# Questions to Ask of a Four-Helix Minibinder

Our target is a HicB-like antitoxin domain-containing protein from Planctomycetota, possibly one domain of it. Every structure and every verdict below is computed; nothing has been tested at the bench.

Target sequence: MQSKDLTKILKEDVLRKAEKIVAGYKITIEPNQRFSFVGSAVEFPTVLGRGKTQEECLKDTQEALKVAAATMLHFGGNPPKPAPAQSRTEQVNVRVTSAEKDLMTKAAKSLGFRGVGDFIRNTIMECVKSITGA

Starting minibinder, 93 residues: DEEEELIKIIQEELEEAVQDGDEVFDAEEFIEKLMEETGISLKELFKLFLKLMERLADKAKNSKHNRMLQRIAIIIAQVLRRLAKDLEEEEEQ

In silico complex, binder last:
């Protein structure tokens, strides 16, 4: 019933890929009154680890991050890249009609993106990857 | 049936949890809430969450750009991790 049950869904090759990505994450461990220690990663701040000792908390945090990253990979997403990943310094401008903007905004919200820009970037980059093999 | 009704309850709670976006998810508190609401055991809750993940994986085959599905899937995976640990601790007692 342990981590083995998740491997029915998250294959070993996906877990290995996730582990390599997570190995580069910057993990912070802090005291916490409820859990003794809590851990998180700068790159993936919504994922929380915990433990009675700093060592237990680190291990739990690494496992939580690996599972989260593997889940993203399995569902067709891309986990956050380890810092220092390339910053977004470039801008591309395109004009759209009011109707197009409304549709993009509604789609972004429906699909759980933070905004239209996030939606556009992720959608186009998935398409680029499928075309170029990158 | 009773299983489908439980699944609907859990799905509603999952949707509520994911609405907060980038906030930290407390899987332990979530599990406690669900057990109080449904009255089912840890073992049955674990089986339901495995089923939910399988259903979500099937749905995602046609929705690879859907960040909401990815966020829900991450929450389910964190819940499964905590349930597995809680079940292990229960057996040690």
């Amino acid at each position: 019933m342990q981590s083995k049950d998740l491997t029915k869904i998250l294959k070993e090759d996906v877990l290995r890929k996730a582990e390599k990505i997570v190995a580069g994450y910057k993990i912070t461990i802090e005291p916490n009154q409820r859990f003794s220690f809590v851990g998180s990663a700068v790159e993936f701040p919504t994922v929380l680890g915990r433990g009675k000792t700093q060592e237990e908390c680190l291990k739990d945090t690494q496992e939580a991050l690996k599972v989260a990253a593997a889940t993203m990979l399995h569902f067709g997403g891309n986990p956050p890249k380890p810092a220092p990943a390339q910053s977004r310094t470039e801008q591309v401008n395109v004009r759209v009609t009011s109707a197009e903007k409304d549709l993009m905004t509604k789609a972004a919200k429906s699909l759980g993106f933070r905004g239209v820009g996030d939606f556009i970037r992720n959608t186009i980059m998935e398409c680029v990857k499928s075309i170029t093999g990158a | 049936d009773e299983e489908e009704e439980l699944i609907k309850i859990i799905q509603e709670e999952l949707e509520e949890a994911v609405q907060d976006g980038d906030e930290v998810f407390d899987a332990e508190e979530f599990i406690e809430k669900l057990m109080e609401e449904t009255g089912i055991s840890l073992k049955e809750l674990f089986k339901l969450f495995l089923k939910l993940m399988e259903r979500l994986a099937d749905k995602a085959k046609n929705s690879k750009h859907n960040r909401m599905l990815q966020r829900i899937a991450i929450i389910i995976a964190q819940v499964l991790r905590r349930l597995a640990k809680d079940l292990e601790e229960e057996e040690e007692q």

How does the starting design sit? Its helix 3 lays Met53, Leu56, Ala57 and Ala60 against the target's Phe75. Helix 4 runs alongside, with Ile74 near the target's Ala68 and Thr71, and Arg81 and Arg82 both bridging to the target's Asp60. The loop before helix 2 reaches the target's Leu48 and Arg34.

Each candidate carries substitutions into the parent sequence, the best design so far. A candidate predicted to bind better becomes the new parent; otherwise the parent stays.

## Glu28 to Asp and Arg67 to Pro

Q: Binder Glu28, in helix 2, packs on the target's Arg50 and forms a salt bridge with it. Arg67, at the start of helix 4, bridges to the target's Asp118, packs on Gly112 and Phe113, and shares a backbone hydrogen bond with Leu111. What happens when they become Asp and Pro?

A: The pair is predicted to strengthen binding by a large margin, and both substitutions are carried forward. Asp28 keeps the bridge to Arg50 and adds packing on Phe35, while Pro67 has no steady target contact. Nearby, binder Gln70 gains a hydrogen bond to the backbone of Phe75. The contacts don't fully explain so large a gain, and the two changes can't be separated.

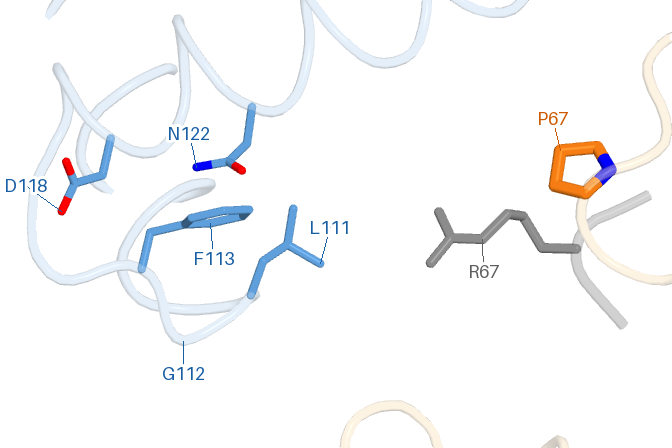
Arg67 to Pro, old side chain gray and new one orange, with target residues Leu111, Gly112, Phe113, Asp118 and Asn122 in blue. Each close-up shows one of several predicted models, with close polar atoms joined by dashes; the text goes by what most predictions agree on, which may be fewer bonds.

## Arg81 to Leu and Arg82 to Trp

Q: In helix 4, Arg81 bridges to the target's Asp60 and Glu63 and packs on Ala64 and Val67. Arg82 also bridges to Asp60, though it lies close to the like-charged Arg50. Can greasy side chains do better?

A: No: this candidate is predicted to weaken binding plainly. Leu81 packs on the target's Leu6, Ala64 and Val67, and Trp82 on Phe35, Leu48 and Arg50. Likely the new packing doesn't repay the lost charge pairing with the acidic residues.

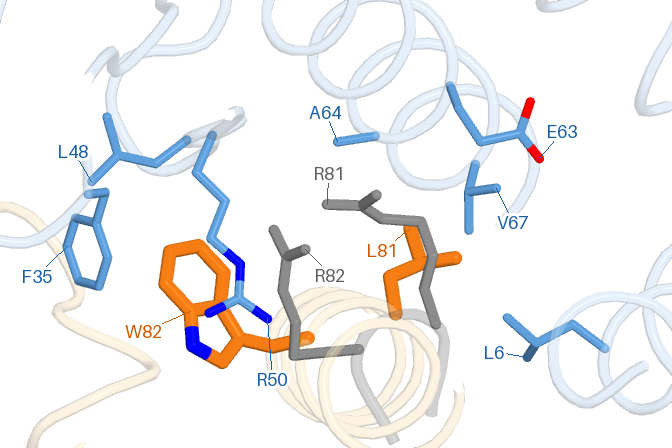
Arg81 to Leu and Arg82 to Trp, with target residues Leu6, Phe35, Leu48, Arg50, Glu63, Ala64 and Val67.

## Val24 to Pro and Gln78 to Leu

Q: Val24, in the loop before helix 2, packs on the target's Leu48. Gln78, in helix 4, packs on Ala64 and hydrogen-bonds to its backbone. What do Pro and Leu bring?

A: Binding is predicted to strengthen plainly, so Pro24 and Leu78 join the parent sequence. Both keep their packing, on Leu48 and Ala64 respectively, though the hydrogen bond goes. Perhaps a nonpolar side chain suits the surface around Ala64 better, but the pair is not split.

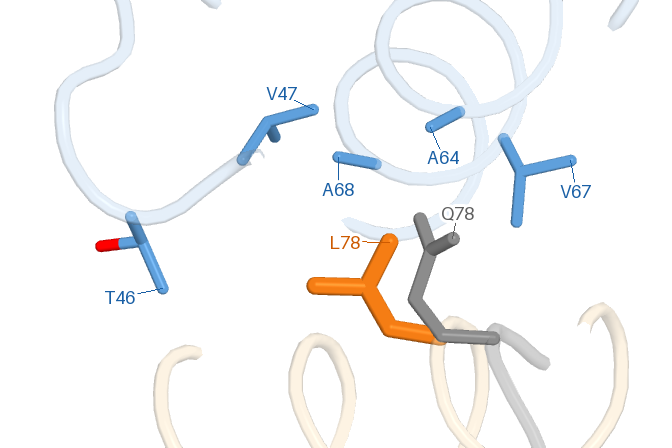
Gln78 to Leu, with target residues Thr46, Val47, Ala64, Val67 and Ala68.

## Val18 to Ala and Ala77 to Met

Q: Val18, in helix 1, has no steady target contact. Ala77, in helix 4, packs on the target's Thr71. Does a longer side chain at 77 help?

A: Predicted binding stays about level, and the parent is kept. Met77 reaches Ile9, Leu10 and Val67 as well as Thr71, yet Gln70 loses its hydrogen bond to the backbone of Phe75. The gain and the loss may offset each other.

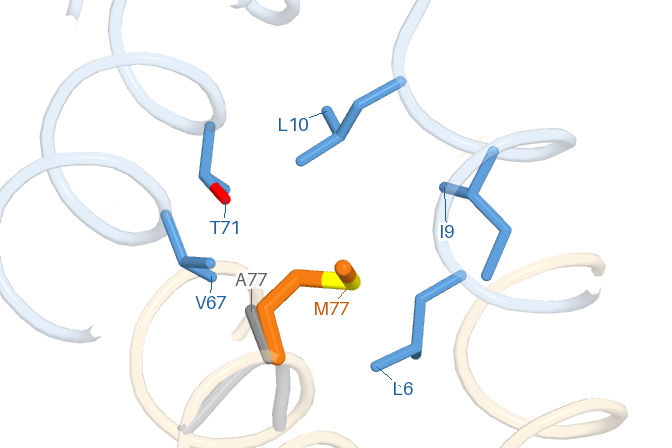
Ala77 to Met, with target residues Leu6, Ile9, Leu10, Val67 and Thr71.

## His65 to Met and Ala77 to Met

Q: Now Met77 comes with a change at His65, a loop residue that only grazes the target's Gly76 and Glu126. Does Met65 tip the balance?

A: The prediction barely moves, so the parent stands. Met65 packs on the target's Phe75 and Met77 repeats its wider packing, but Leu56 gives up its contact with Phe75 and Gln70 again loses its hydrogen bond. Extra contacts in one place seem to cost contacts in another.

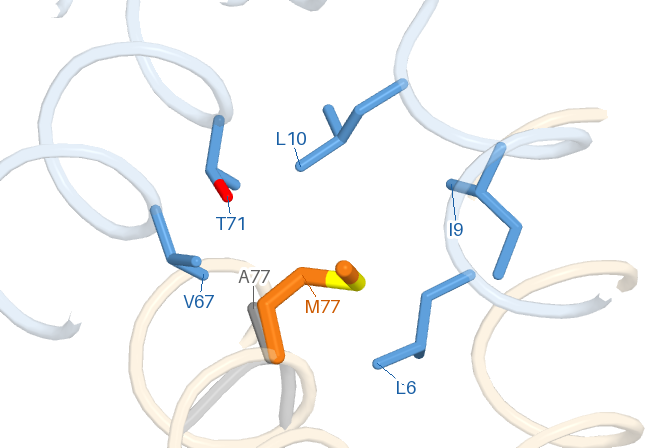
Ala77 to Met, here alongside His65 to Met, with target residues Leu6, Ile9, Leu10, Val67 and Thr71.

## Arg71 to His and Ile74 to Val

Q: Arg71 hydrogen-bonds to the backbone of the target's Gly112, and Ile74 packs on Phe44, Ala68 and Thr71. Both sit in helix 4. What if each is trimmed?

A: No real change is predicted, and the parent remains. His71 has only a faint touch on the target's Thr46, while Val74 keeps all three of its neighbours. Valine is nonpolar like isoleucine, which probably explains why that packing survives.

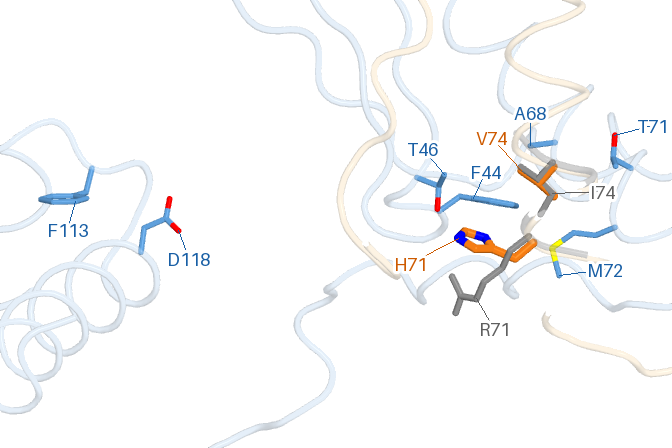
Ile74 to Val and Arg71 to His, with target residues Phe44, Thr46, Ala68, Thr71, Met72, Phe113 and Asp118.

## Glu23 to Leu and Ala77 to Met

Q: Loop residue Glu23 lightly touches the target's Pro45 and Thr46. Does swapping its charge for a greasy side chain matter, with Met77 alongside?

A: Predicted binding is again roughly unchanged; the parent holds. Leu23 makes the same light touches, and Met77 gains the same packing at the same cost to Gln70. An edge position with so little contact probably has little say.

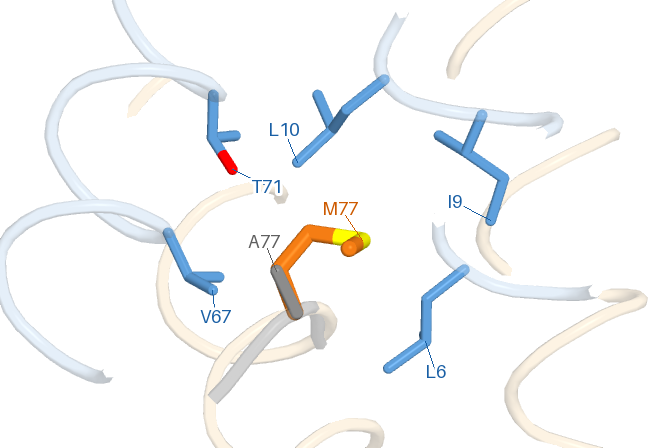
Ala77 to Met, here alongside Glu23 to Leu, with target residues Leu6, Ile9, Leu10, Val67 and Thr71.

## His65 to Arg and Ile75 to Tyr

Q: His65 still only grazes Gly76 and Glu126, and Ile75, in helix 4, grazes the target's Thr46. Could a charge and an aromatic ring find more?

A: The computed result is a near tie, so nothing is carried forward. Tyr75 now packs on Thr46, but Arg65 finds no steady partner, even with the acidic Glu126 in the neighbourhood. Elsewhere Ile74 loses its packing on Phe44, which may cancel the gain.

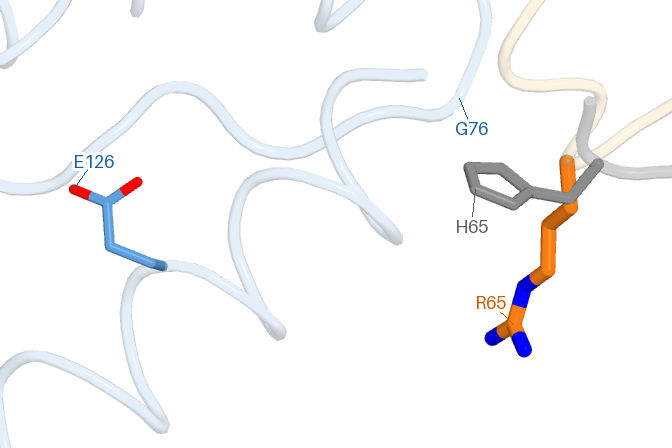
His65 to Arg, with target residues Gly76 and Glu126.

## Asp22 to Glu and Met53 to Ile

Q: Asp22, in the loop, packs on the target's Pro45 and Arg114. Met53, in helix 3, packs on Ile9 and Phe75. Are these close relatives interchangeable?

A: Apparently so: predicted binding holds about steady, and the parent stays. Glu22 loses its steady contacts, though neighbouring Glu23 picks up Pro45. Ile53 keeps both Ile9 and Phe75, as one nonpolar side chain replacing another plausibly would.

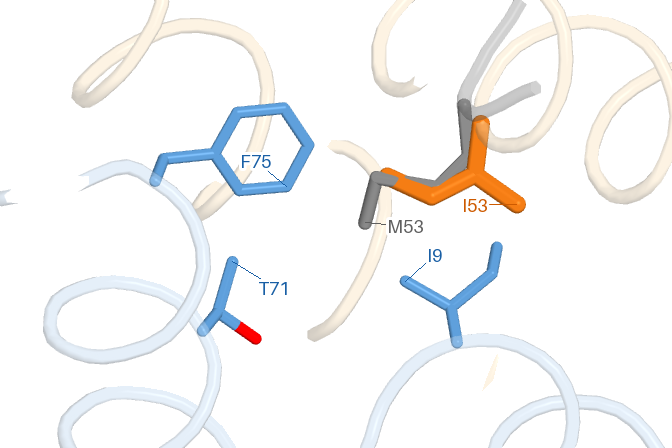
Met53 to Ile, with target residues Ile9, Thr71 and Phe75.

## Glu23 to Lys and Asp86 to Leu

Q: Both residues carry negative charge at the rim. Glu23 grazes Pro45 and Thr46, and Asp86, in helix 4, grazes the target's Arg50. Is that charge needed?

A: Little difference is predicted, and the parent is retained. Lys23 still grazes the same two residues, and Leu86 touches nothing steadily. Arg82 loses its bridge to Asp60 in this model, yet the prediction hardly shifts.

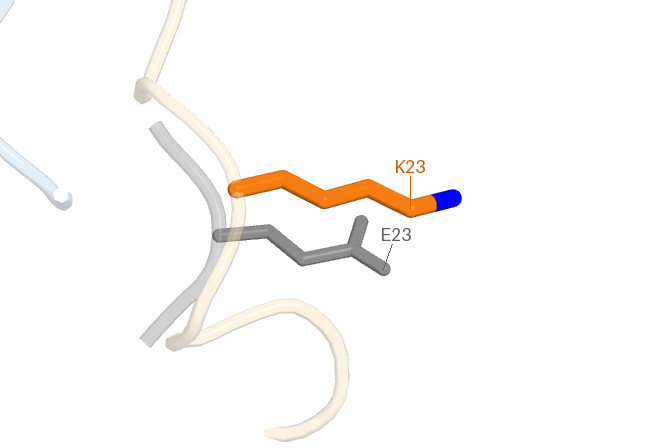
Glu23 to Lys, with no target residue close enough to be drawn.

## Ala77 to Trp and Arg82 to Asp

Q: Trp is larger still than Met at 77, where Ala packs on Thr71. At 82, Asp reverses the charge of an Arg that bridges to Asp60 beside Arg50. What follows?

A: This candidate is predicted to weaken binding severely. Trp77 packs on the target's Leu6, Ile9, Leu10, Val67 and Thr71, and Asp82 bridges to Arg50, but Met53 loses Phe75, Leu50 loses Asp5 and Glu32 loses its bridge to Arg34. The bulky ring may disturb its surroundings; the reversed charge may be at fault too.

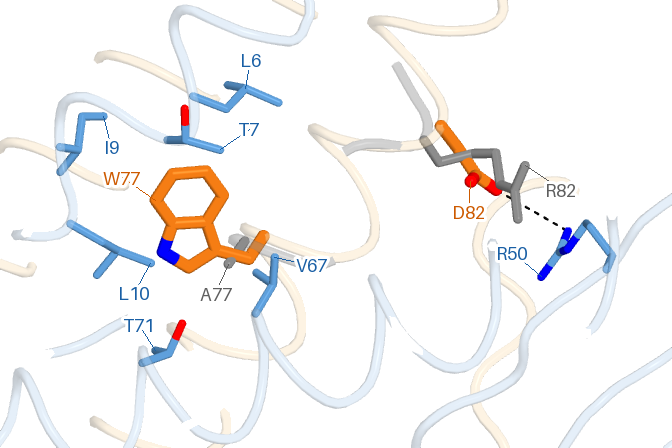
Ala77 to Trp and Arg82 to Asp, with target residues Leu6, Thr7, Ile9, Leu10, Arg50, Val67 and Thr71.

## Arg81 to Trp and Ala84 to Lys

Q: Arg81 pairs with Asp60 and Glu63; Ala84, further along helix 4, grazes the target's Met1 and Gln2. Can Trp and Lys take over?

A: Binding is predicted to weaken, plainly though not drastically. Trp81 packs on Glu63 and Ala64 but can't form salt bridges, and Lys84 merely grazes Ser3. Losing the positive charge at 81 is a likely part of the cost.

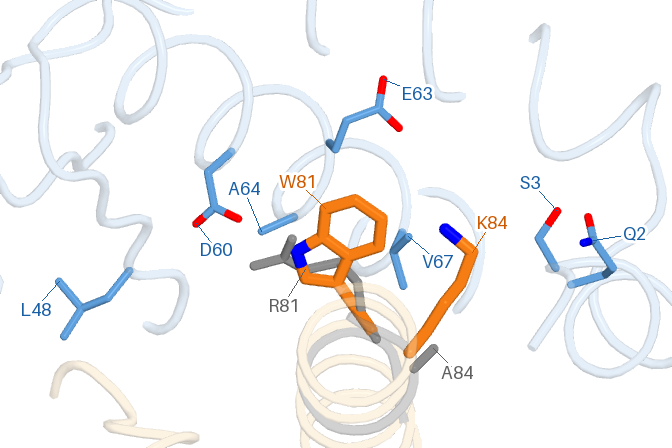
Arg81 to Trp and Ala84 to Lys, with target residues Gln2, Ser3, Leu48, Asp60, Glu63, Ala64 and Val67.

## Ala84 to Gly and Leu87 to Arg

Q: Ala84 grazes Met1 and Gln2, and Leu87 grazes Met1. Can such light contacts matter?

A: A plain weakening of binding is predicted. Neither Gly84 nor Arg87 has a steady target contact. Glycine makes helices more flexible, which could contribute, but the lost touches are too slight to settle it.

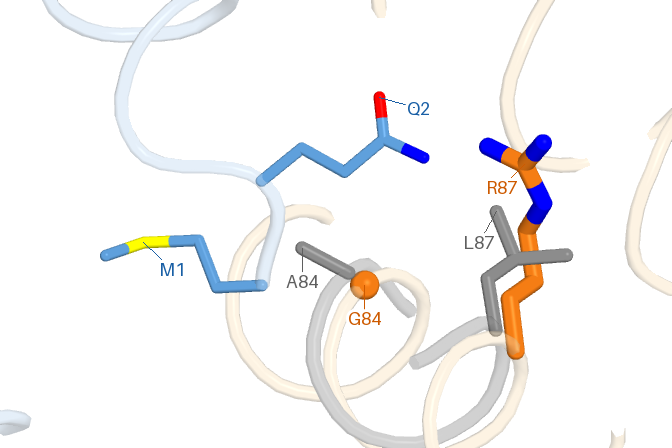
Ala84 to Gly and Leu87 to Arg, with target residues Met1 and Gln2.

## Pro24 to Leu and Arg71 to Leu

Q: Pro24 packs on Leu48, and Arg71 hydrogen-bonds to the backbone of Gly112. What if both become Leu?

A: Binding is predicted to weaken drastically, and the model settles on no reliable placement, so there are no new contacts to read. Which change does the harm stays open.

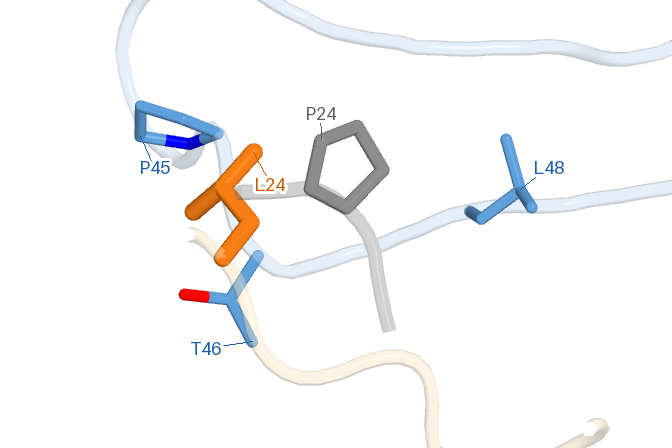
Pro24 to Leu, laid onto the earlier design's pose, with target residues Pro45, Thr46 and Leu48.

## Leu50 to Ala and Arg71 to Ala

Q: Leu50, in helix 3, packs on the target's Asp5. Arg71 makes its usual hydrogen bond to Gly112. What if both are cut back to Ala?

A: Again a large weakening is predicted, without a trustworthy pose. His71 lost that hydrogen bond and still drew level, so its loss alone is a poor explanation; the smaller nonpolar surface at 50 may contribute.

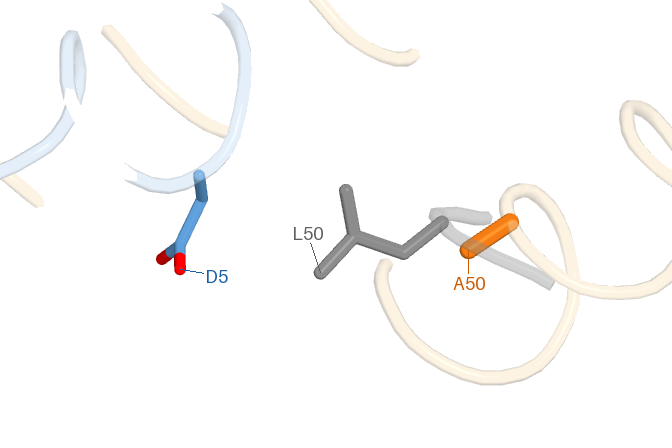
Leu50 to Ala, laid onto the earlier design's pose, with target residue Asp5.

## Glu23 to Thr and Ala57 to Met

Q: Glu23 grazes Pro45 and Thr46, while Ala57, in helix 3, grazes His74 and Phe75. Is there room for Met at 57?

A: There is room, but predicted binding stays about the same and the parent is kept. Met57 packs on Ile9, His74 and Phe75, and Thr23 keeps its light touches. Leu50 meanwhile loses Asp5, a possible offset.

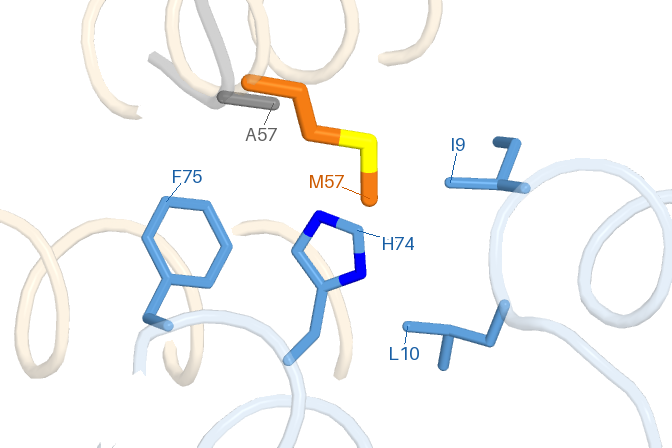
Ala57 to Met, with target residues Ile9, Leu10, His74 and Phe75.

## Arg81 to Gln and Arg82 to Glu

Q: Both arginines bridge to Asp60, and Arg81 also to Glu63. What if one loses its charge and the other reverses it?

A: Binding is predicted to weaken severely. Gln81 keeps only Ala64, and Glu82 bridges to Arg50 instead. Removing positive charge opposite Asp60 and Glu63 is the likely trouble.

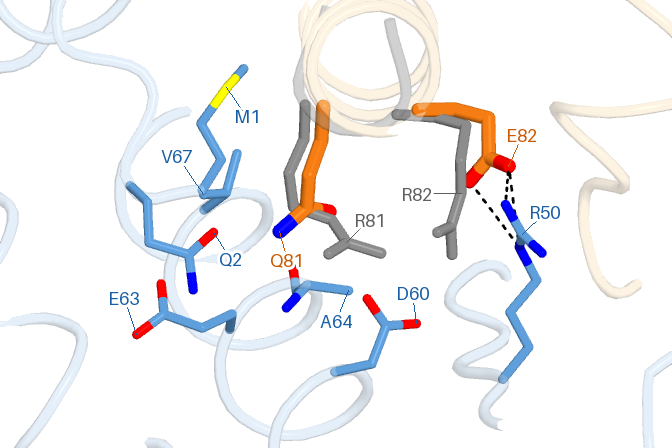
Arg81 to Gln and Arg82 to Glu, with target residues Met1, Gln2, Arg50, Asp60, Glu63, Ala64 and Val67.

## Leu56 to Ser and Glu88 to Ser

Q: Leu56, in helix 3, packs on Phe75; Glu88, near the end of helix 4, grazes Met1. Can two small polar residues stand in?

A: Predicted binding drops sharply, with no dependable pose to inspect. Polar serine is a poor match for aromatic Phe75, so position 56 is the likelier culprit, though the pair doesn't prove it.

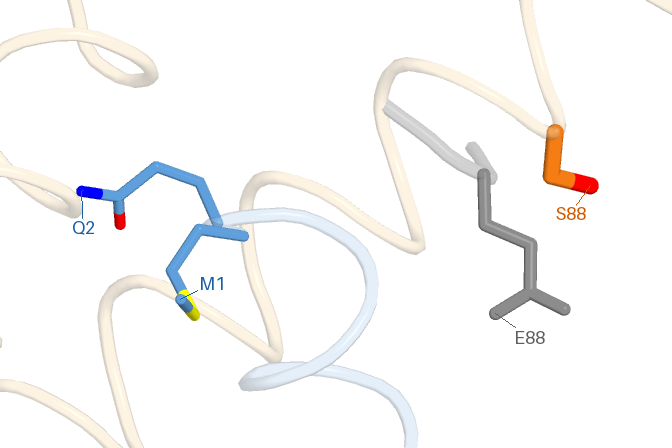
Glu88 to Ser, with target residues Met1 and Gln2.

## The design that stands

The best design is the parent carrying Pro24, Asp28, Pro67 and Leu78, predicted to bind far better than the starting design.

Final sequence: DEEEELIKIIQEELEEAVQDGDEPFDADEFIEKLMEETGISLKELFKLFLKLMERLADKAKNSKHNPMLQRIAIIIALVLRRLAKDLEEEEEQ

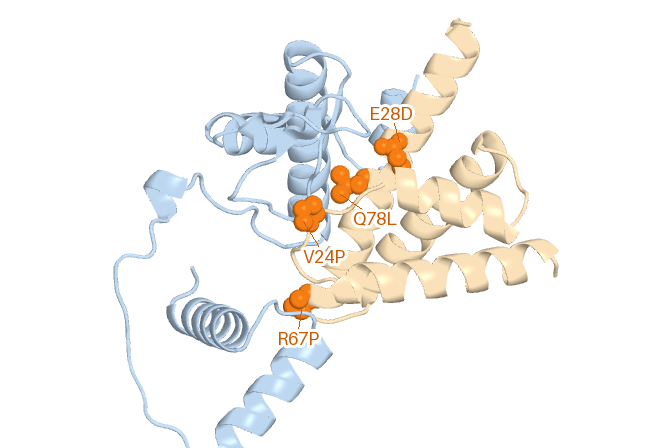
The whole final complex, target pale blue and binder pale orange, with the side chains that differ from the start as orange spheres.

## What this target wants from a binder

The predictions favor a nonpolar helix 3 face against the target's Phe75 and Ile9: Leu56 and Met53, with Ile also acceptable at 53. Leu50 looks worth keeping, though it was tested only together with Arg71. In helix 4, Ile or Val serves at 74 and Leu at 78.

They also favor positive charge facing Asp60 and Glu63. Every replacement of Arg81 or Arg82 scored lower, always in company with another change, and both candidates with an acid at 82 fell far, despite a new bridge to Arg50. Asp28 is the better-placed acid for Arg50, and Pro24 suits the loop by Leu48, each with the caveat that it arrived with a partner.

What should be avoided? Bulk for its own sake: Met at 57 or 77 adds contacts without predicted gain, and Trp77 came with a steep loss. Ala84 is best left alone, since both candidates changing it weakened. Positions 23 and 65 tolerate varied side chains, so they offer little leverage. Arg71 tolerates His, but Leu and Ala there appeared only in failing pairs, so caution is sensible.